# Mutating a three-helix minibinder against a core-binding domain protein

A phenylalanine with lysines close by in the sequence marked one end of the helical site on the target, a core-binding (CB) domain-containing protein. The rest of the site mixed leucines and isoleucines with polar and charged side chains. Against it lay a 66-residue minibinder.

Target sequence: MGVYKDTERGTWFVELRYKNVYGESKKKKKRGFKKQSDAKKWEVKFLNSLYSDPEITFENLYVKYHEDLKTRCKLNTLIRRESVFKNNILPYFSDIKIKNITPLMIRNWQNKMIEKKFSQSYLSILHRNLSSFLILLKILSFKRKSLLYCRKHRQ

Starting binder: EPFFSKEVFEELKKLLKELIKLLNSGSSSPNEKRIYELVDEIFDIMEENGASDADLEFVIYSVLSE

Co-folded model of the target and the binder:
Amino acid sequence: MGVYKDTERGTWFVELRYKNVYGESKKKKKRGFKKQSDAKKWEVKFLNSLYSDPEITFENLYVKYHEDLKTRCKLNTLIRRESVFKNNILPYFSDIKIKNITPLMIRNWQNKMIEKKFSQSYLSILHRNLSSFLILLKILSFKRKSLLYCRKHRQ
Amino acid sequence: EPFFSKEVFEELKKLLKELIKLLNSGSSSPNEKRIYELVDEIFDIMEENGASDADLEFVIYSVLSE
Repeated sequence: MGVYKDTERGTWFVELRYKNVYGESKKKKKRGFKKQSDAKKWEVKFLNSLYSDPEITFENLYVKYHEDLKTRCKLNTLIRRESVFKNNILPYFSDIKIKNITPLMIRNWQNKMIEKKFSQSYLSILHRNLSSFLILLKILSFKRKSLLYCRKHRQ
Repeated sequence: EPFFSKEVFEELKKLLKELIKLLNSGSSSPNEKRIYELVDEIFDIMEENGASDADLEFVIYSVLSE
């Protein structure tokens, strides 16, 4: 990932590898920036647009996050968490776009979990797993916005 | 076992408790400056410790367990 100089033309270009919302590896190249700073601004904007896609579904974002988690964590304890999502969270949220998840949807999901007669301890585990994931996504959204804000308001 | 030292882990929990409280109070503009300050401080600590987003999620999970 990064910004590179096109020495032959005296311009700058961006070349990136990323995964789209379907988990497919893609490459993006954008040429013709007169200043390095313009290329860097474009790179940040492009990366933010990937994570701000209003059409991304719960399952697609979970898959992207979980694949990153697998490559970064050594612990088998995360395997139990994967089972919780697969069995009791994803079936109810998979096709729902992240932007459309409401507190009512979460309450309805909770009521369905209670009907399954799980222990109170397991119900707490289910709720905690969903909540921590959604909170992480909110925090990451603010971090990306903070980077853009800082660049626009450096004075 | 957490990636962070006990001291760092407790500091992150303190910051996250305040942040989560602000996030739950809605997207009103009066809290937005404080949210950005907390996010920046949390990620400064994360960078200092070489932590990943998965490590941060673990701390969030721990806060919700209390």

All structures and binding effects described here were computed, and none is an experimental finding. Each variant was made from the current lead, initially the starting binder, and compared with it. Mutations always refer to the binder.

## Y36N + E57Q

Y36N + E57Q was predicted to leave the stability of the complex essentially unchanged. In helix 2, Y36 had rested against target F142, K145 and S146, whereas the smaller asparagine only grazed F142 and K145. In helix 3, Q57 gave up the glutamate's salt bridge to target R81 but kept a hydrogen bond to S132 and added others to Y65 and the N129 backbone, which may have compensated. Binder D40 also lost its salt bridge to target K143. The pair was not kept.

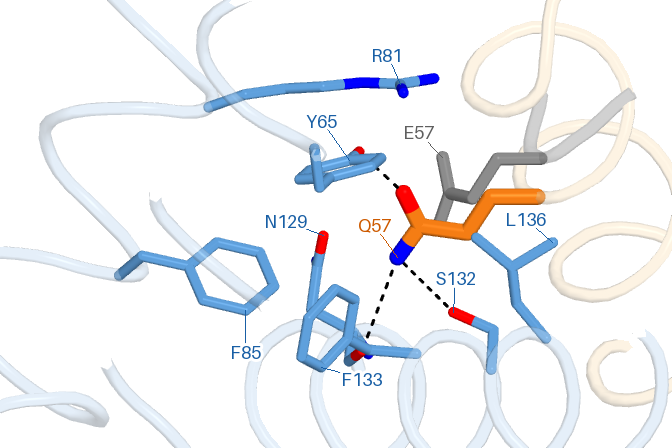
E57Q near target Y65, R81, N129 and S132, with the old side chain gray, the new one orange and target residues blue. Only one of the repeated predictions is pictured each time, with dashes for its possible hydrogen bonds; the text goes by what most predictions agree on, which may be fewer bonds.

## I60F + L64I

The I60F + L64I mutant was expected to bind far less avidly than the current lead. These helix 3 residues had together covered target R128, S131, S132, I135 and L136, and the variant could not be placed reliably. A bulky ring or a newly β-branched side chain might have spoiled the fit, but the two effects were not separated.

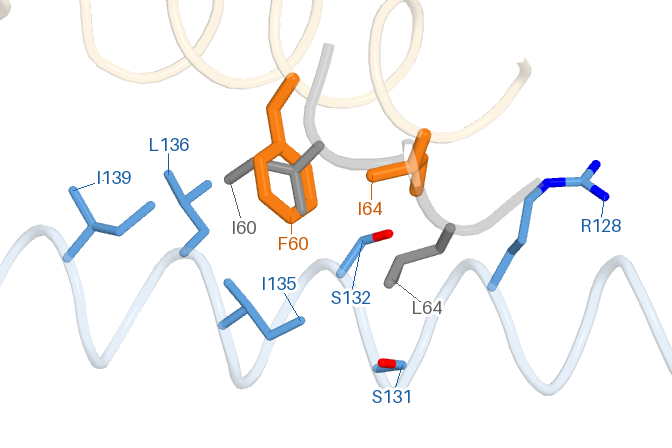
I60F + L64I with target R128, S131, S132, I135, L136 and I139.

## G50D

With G50D, predicted binding stayed put. The loop glycine had no lasting contact with the target, and aspartate merely brushed target R72, apparently too peripheral for its charge to matter. Binder E1 gained a salt bridge to target K74, while binder D40 lost the one to K143. The lead was retained.

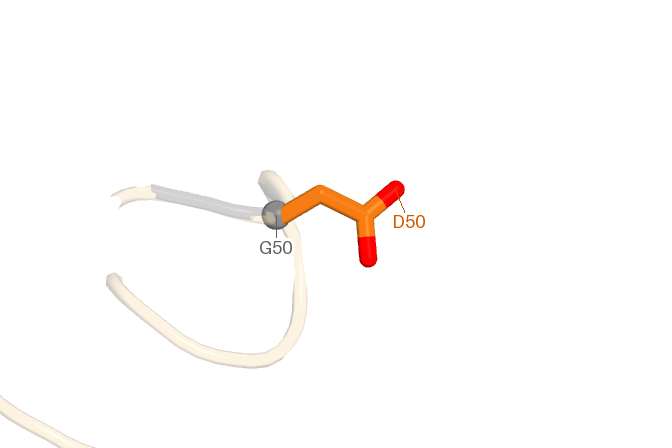
G50D, with the old binder laid onto the new pose and no target residue near enough to draw.

## Y36M

In silico, the Y36M variant's affinity was on par with the current lead. Methionine kept the tyrosine's packing against target K145 and S146 but not F142. A salt bridge between binder E32 and target K145 appeared as the one between D40 and K143 disappeared. The aromatic ring seemed dispensable in this background, though the mutation was not adopted.

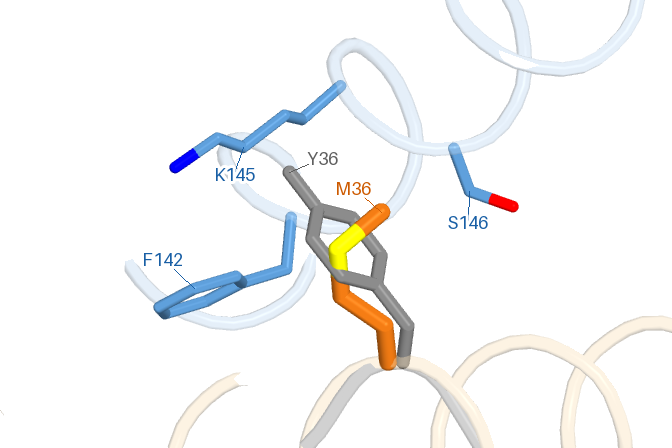
Y36M beside target F142, K145 and S146.

## Y36Q

Y36Q left the modelled complex about as stable as before. Glutamine replaced the ring's packing with a hydrogen bond to the backbone of target F142. Nearby, binder D40 left target K143 and S146 to pair with R144, suggesting that this basic stretch offered alternative partners. Tyrosine stayed in the lead.

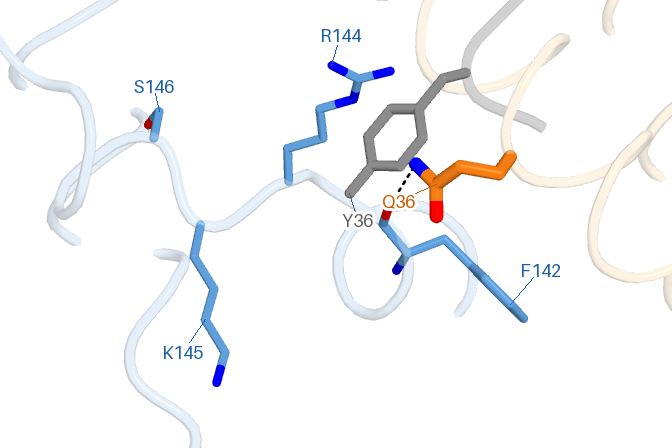
Y36Q with target F142, R144, K145 and S146.

## Y36N

The Y36N mutant was predicted to bind much as the current lead did. Asparagine retained only a faint touch on target F142, and binder D40 again lost its salt bridge to K143. Neither the tyrosine's packing nor that ion pair appeared essential to the starting design, which remained the lead.

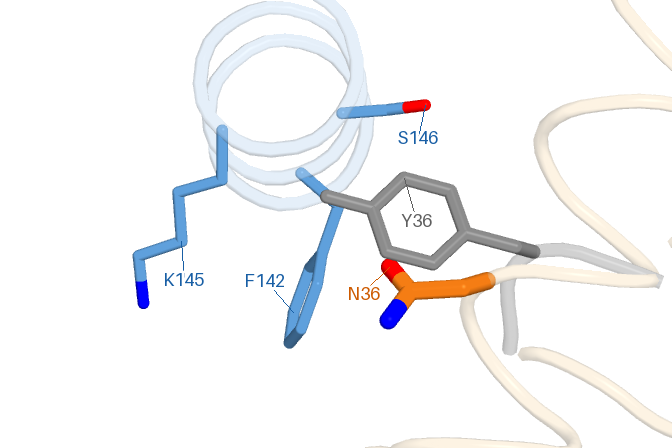
Y36N alongside target F142, K145 and S146.

## S65G

With S65G, predicted binding went up. Near the end of helix 3, serine had packed against target R128 and hydrogen-bonded to it, while glycine hardly reached it. Instead, the backbone of binder Y61 hydrogen-bonded to R128, and binder E57 gained a hydrogen bond to target Y65, although binder L64 lost its contact with R128. Removing the side chain may have let the helix end and the arginine settle more favorably. This variant became the current lead.

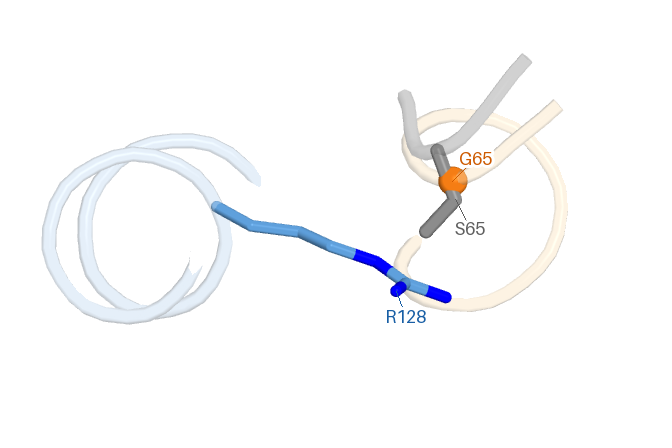
S65G next to target R128.

## I60H

The I60H variant's computed affinity fell far below that of the current lead. Isoleucine had nestled against target S132, I135, L136 and I139, and with histidine no dependable binding arrangement emerged. A flat, polar ring probably suited this largely aliphatic surface poorly. The earlier variant with phenylalanine here was consistent with a poor fit for rings.

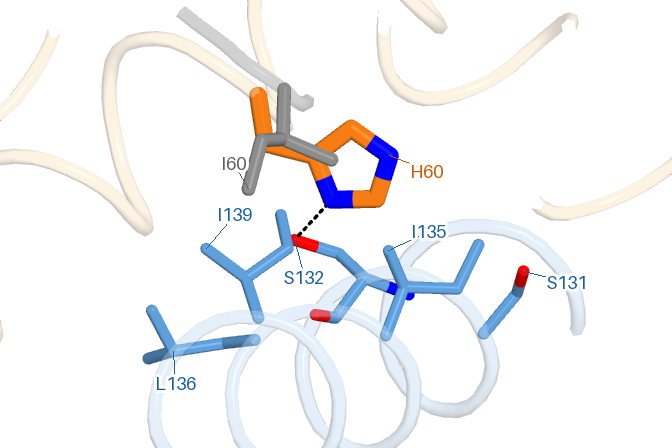
I60H with target S131, S132, I135, L136 and I139.

## L23I + D55E

L23I + D55E had little effect on the predicted stability of the complex. In helix 1, isoleucine lay against target K138 and F142 just as leucine had. In helix 3, glutamate preserved the aspartate's packing and salt bridge with target R72, though binder S52 no longer packed on that arginine. Both mutations conserved the local chemistry, and neither was carried forward.

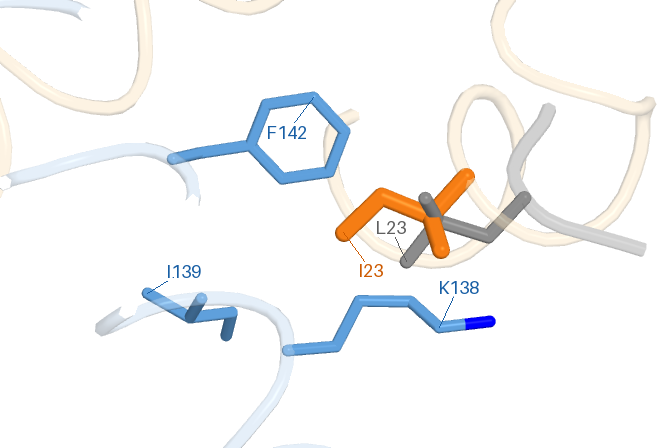
L23I near target K138, I139 and F142.

## I20D + E32D

The I20D + E32D mutant was expected to bind much less avidly than the current lead. In helix 1, I20 had packed against target I135, while E32 of helix 2 had only skimmed F142. The variant had no trustworthy placement. Putting a carboxylate against a hydrophobic side chain was the likelier cause, but neither mutation was tested alone.

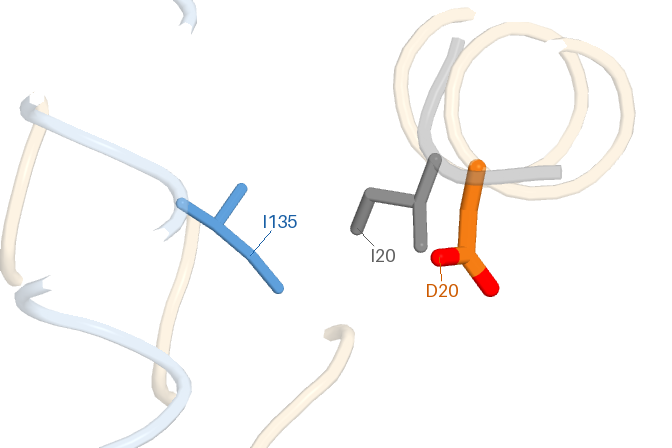
I20D near target I135, with the variant laid onto the earlier design's pose.

## D55E

With D55E alone, predicted binding held steady. The longer acid still packed against target R72 and formed the salt bridge, so this version of the binder seemed able to accommodate the extra methylene. Aspartate was retained.

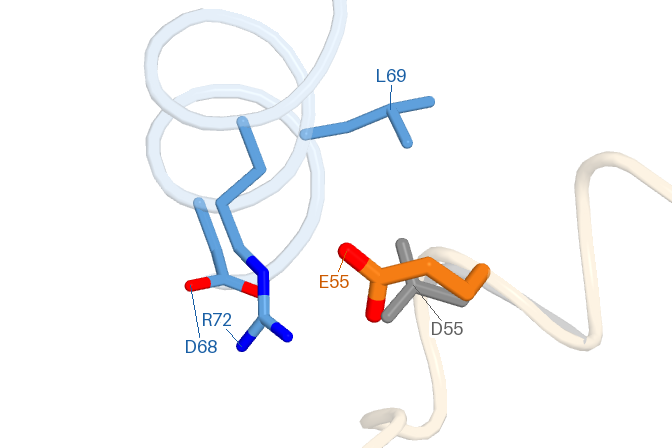
D55E with target D68, L69 and R72, the old binder laid onto the new pose.

## V39W

In silico, the V39W variant's affinity declined sharply relative to the current lead. The helix 2 valine had sat against target F142 and K143. Tryptophan instead met target S132 and I135, with the binder docked differently. The indole was probably too large for the original arrangement, and the mutation was dropped.

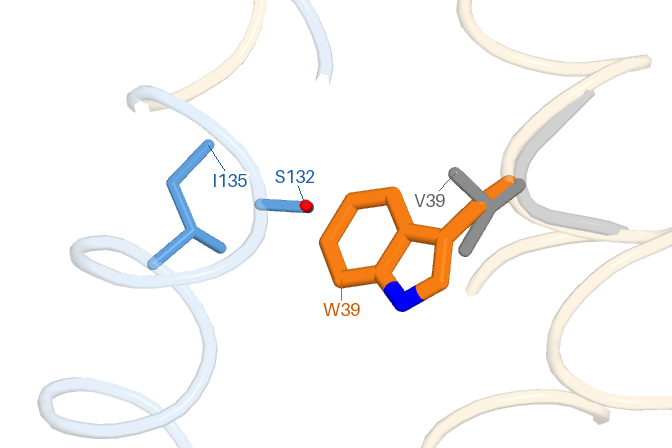
V39W with target S132 and I135, the old binder laid onto the new pose.

## D53P

D53P was predicted to stabilize the complex. At the start of helix 3, aspartate had contacted only target L140, whereas proline packed against N48, Y51, L136 and L140. Proline is well tolerated in a helix's first turn, and its nonpolar ring plausibly suited this patch better than a charge. Binder V39 also reached target I139, and the backbones of binder E57 and Y61 hydrogen-bonded to target S132, although binder S52 lost its hold on R72. D53P joined S65G in the current lead.

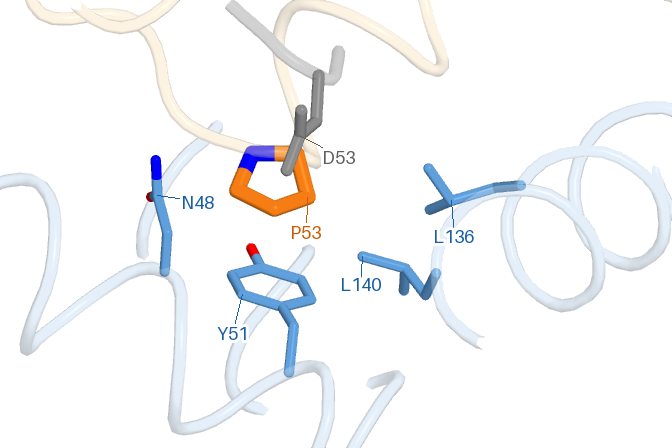
D53P among target N48, Y51, L136 and L140.

## V39T

The V39T mutant was expected to bind about as avidly as the current lead. Threonine, close to valine in shape, stayed against target F142 and K143 but lost I139. Set beside V39W, this suggested that size mattered more here than strict hydrophobicity. Valine was kept.

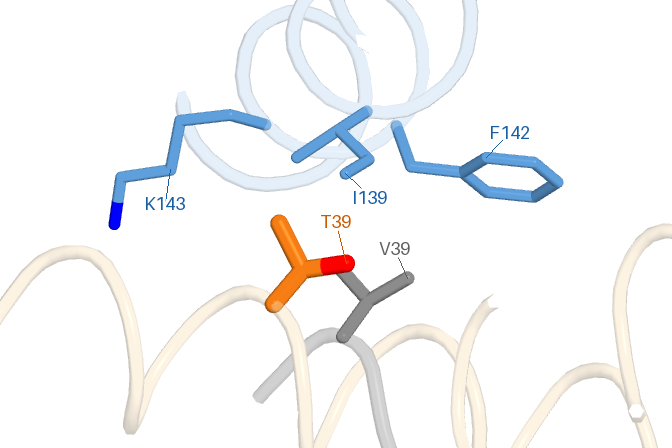
V39T beside target I139, F142 and K143.

## F3H + F58L

With F3H + F58L, predicted binding rose. In the N-terminal loop, histidine packed against target R72 as phenylalanine had. In helix 3, L58 reached target L69, where F58 had made no persistent target contact, and binder S52 regained its hydrogen bond to R72. The new leucine pairing was a plausible contributor, but the gain could not be assigned to either mutation. Both entered the current lead.

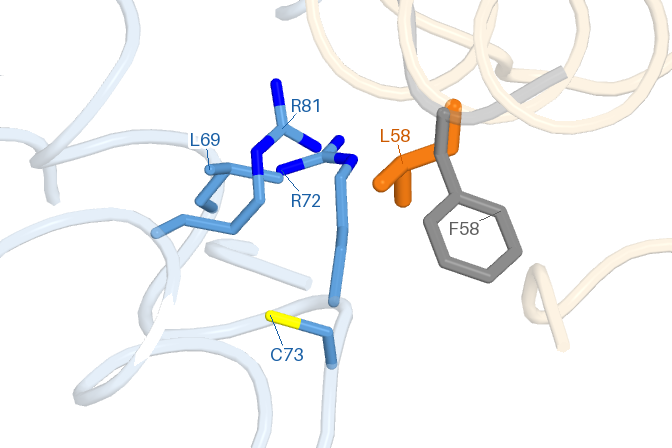
F58L with target L69, R72, C73 and R81.

## D55E

Made in this updated background, the D55E variant had a computed affinity far below that of the current lead. Glutamate still packed and paired with target R72, so its own contacts did not explain the drop. Elsewhere, binder V39 lost target I139, and the backbone hydrogen bonds from binder E57 to target S132 and from Y61 to R128 disappeared, while other contacts formed. The longer side chain may have shifted a helix now seated differently by the intervening mutations. Aspartate stayed.

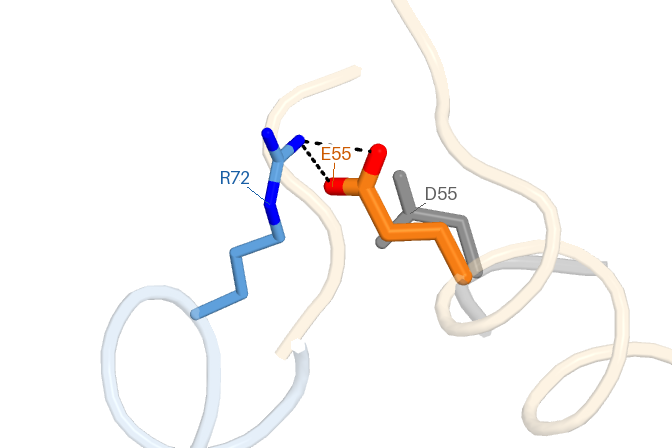
D55E beside target R72.

## Y36F

Y36F was predicted to destabilize the complex severely. Tyrosine had lain against target F142, K145 and S146, and the phenylalanine variant could not be docked with confidence. The contacts did not account for this. Asparagine, methionine and glutamine had all been tolerated in the starting design, so the missing hydroxyl was not a sufficient explanation, and the changed background may have mattered.

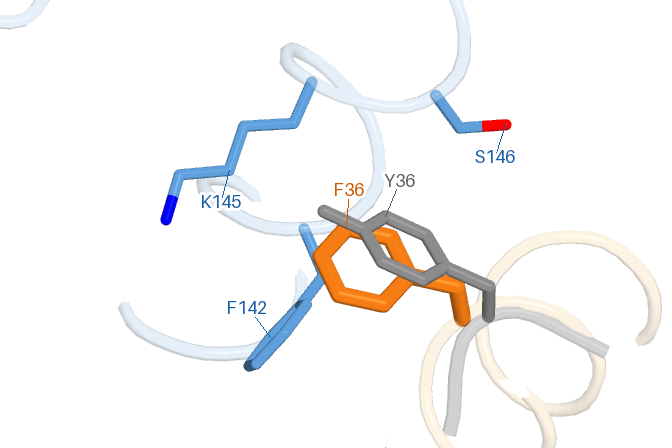
Y36F with target F142, K145 and S146, the variant laid onto the earlier design's pose.

## A54Y

The A54Y mutant was expected to bind far less avidly than the current lead. This helix 3 alanine had fitted against target Y65, D68 and L69, with its backbone hydrogen-bonded to D68. No reliable complex emerged with tyrosine, probably because the ring could not fit where a methyl group had. Alanine was retained.

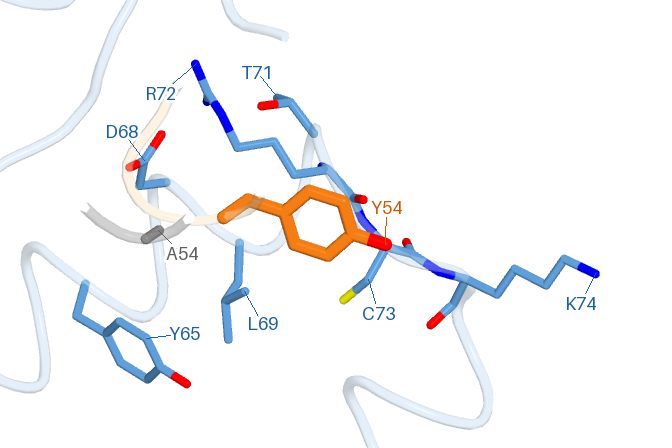
A54Y near target Y65, D68, L69 and R72, the variant laid onto the earlier design's pose.

## The final design

The best design carried F3H + D53P + F58L + S65G. It was predicted to bind far better than the starting binder, with a confidently modelled interface.

Final binder: EPHFSKEVFEELKKLLKELIKLLNSGSSSPNEKRIYELVDEIFDIMEENGASPADLELVIYSVLGE

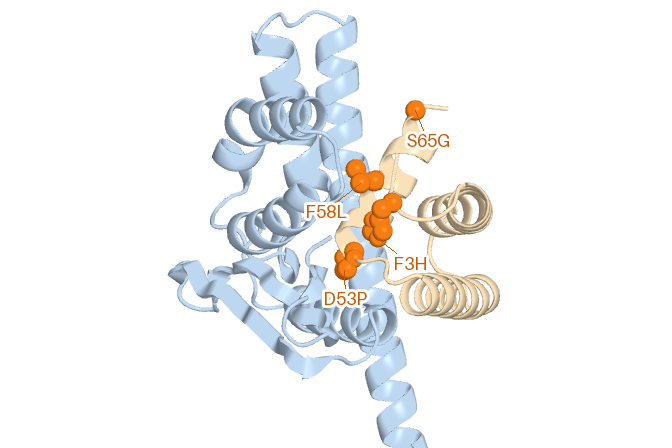
The final complex, with the target pale blue, the binder pale orange and side chains that differ from the start shown as orange spheres.

## What the target wanted from a binder

The predictions favored compact nonpolar side chains over the target's I135, L136, I139, L140 and F142. Binder L19, I20, L23, I35, V39, F43, L56, I60 and L64 covered this surface, and threonine was an acceptable substitute at position 39. Helix 3 fared best with proline at 53, alanine at 54 and glycine at 65, and with leucine at 58 when accompanied by H3.

Polar contacts flanked this packing. Binder D55 paired with target R72, E57 engaged target Y65, R81 and S132, and Y61 lay along R128, N129 and S132. The salt bridge from binder D40 to target K143 appeared expendable in the starting design.

The predictions argued against rings at binder positions 39, 54 and 60 and, less certainly, against charge at 20. In the final background they also favored keeping Y36 and D55, where even conservative mutations were costly despite earlier tolerance at both positions.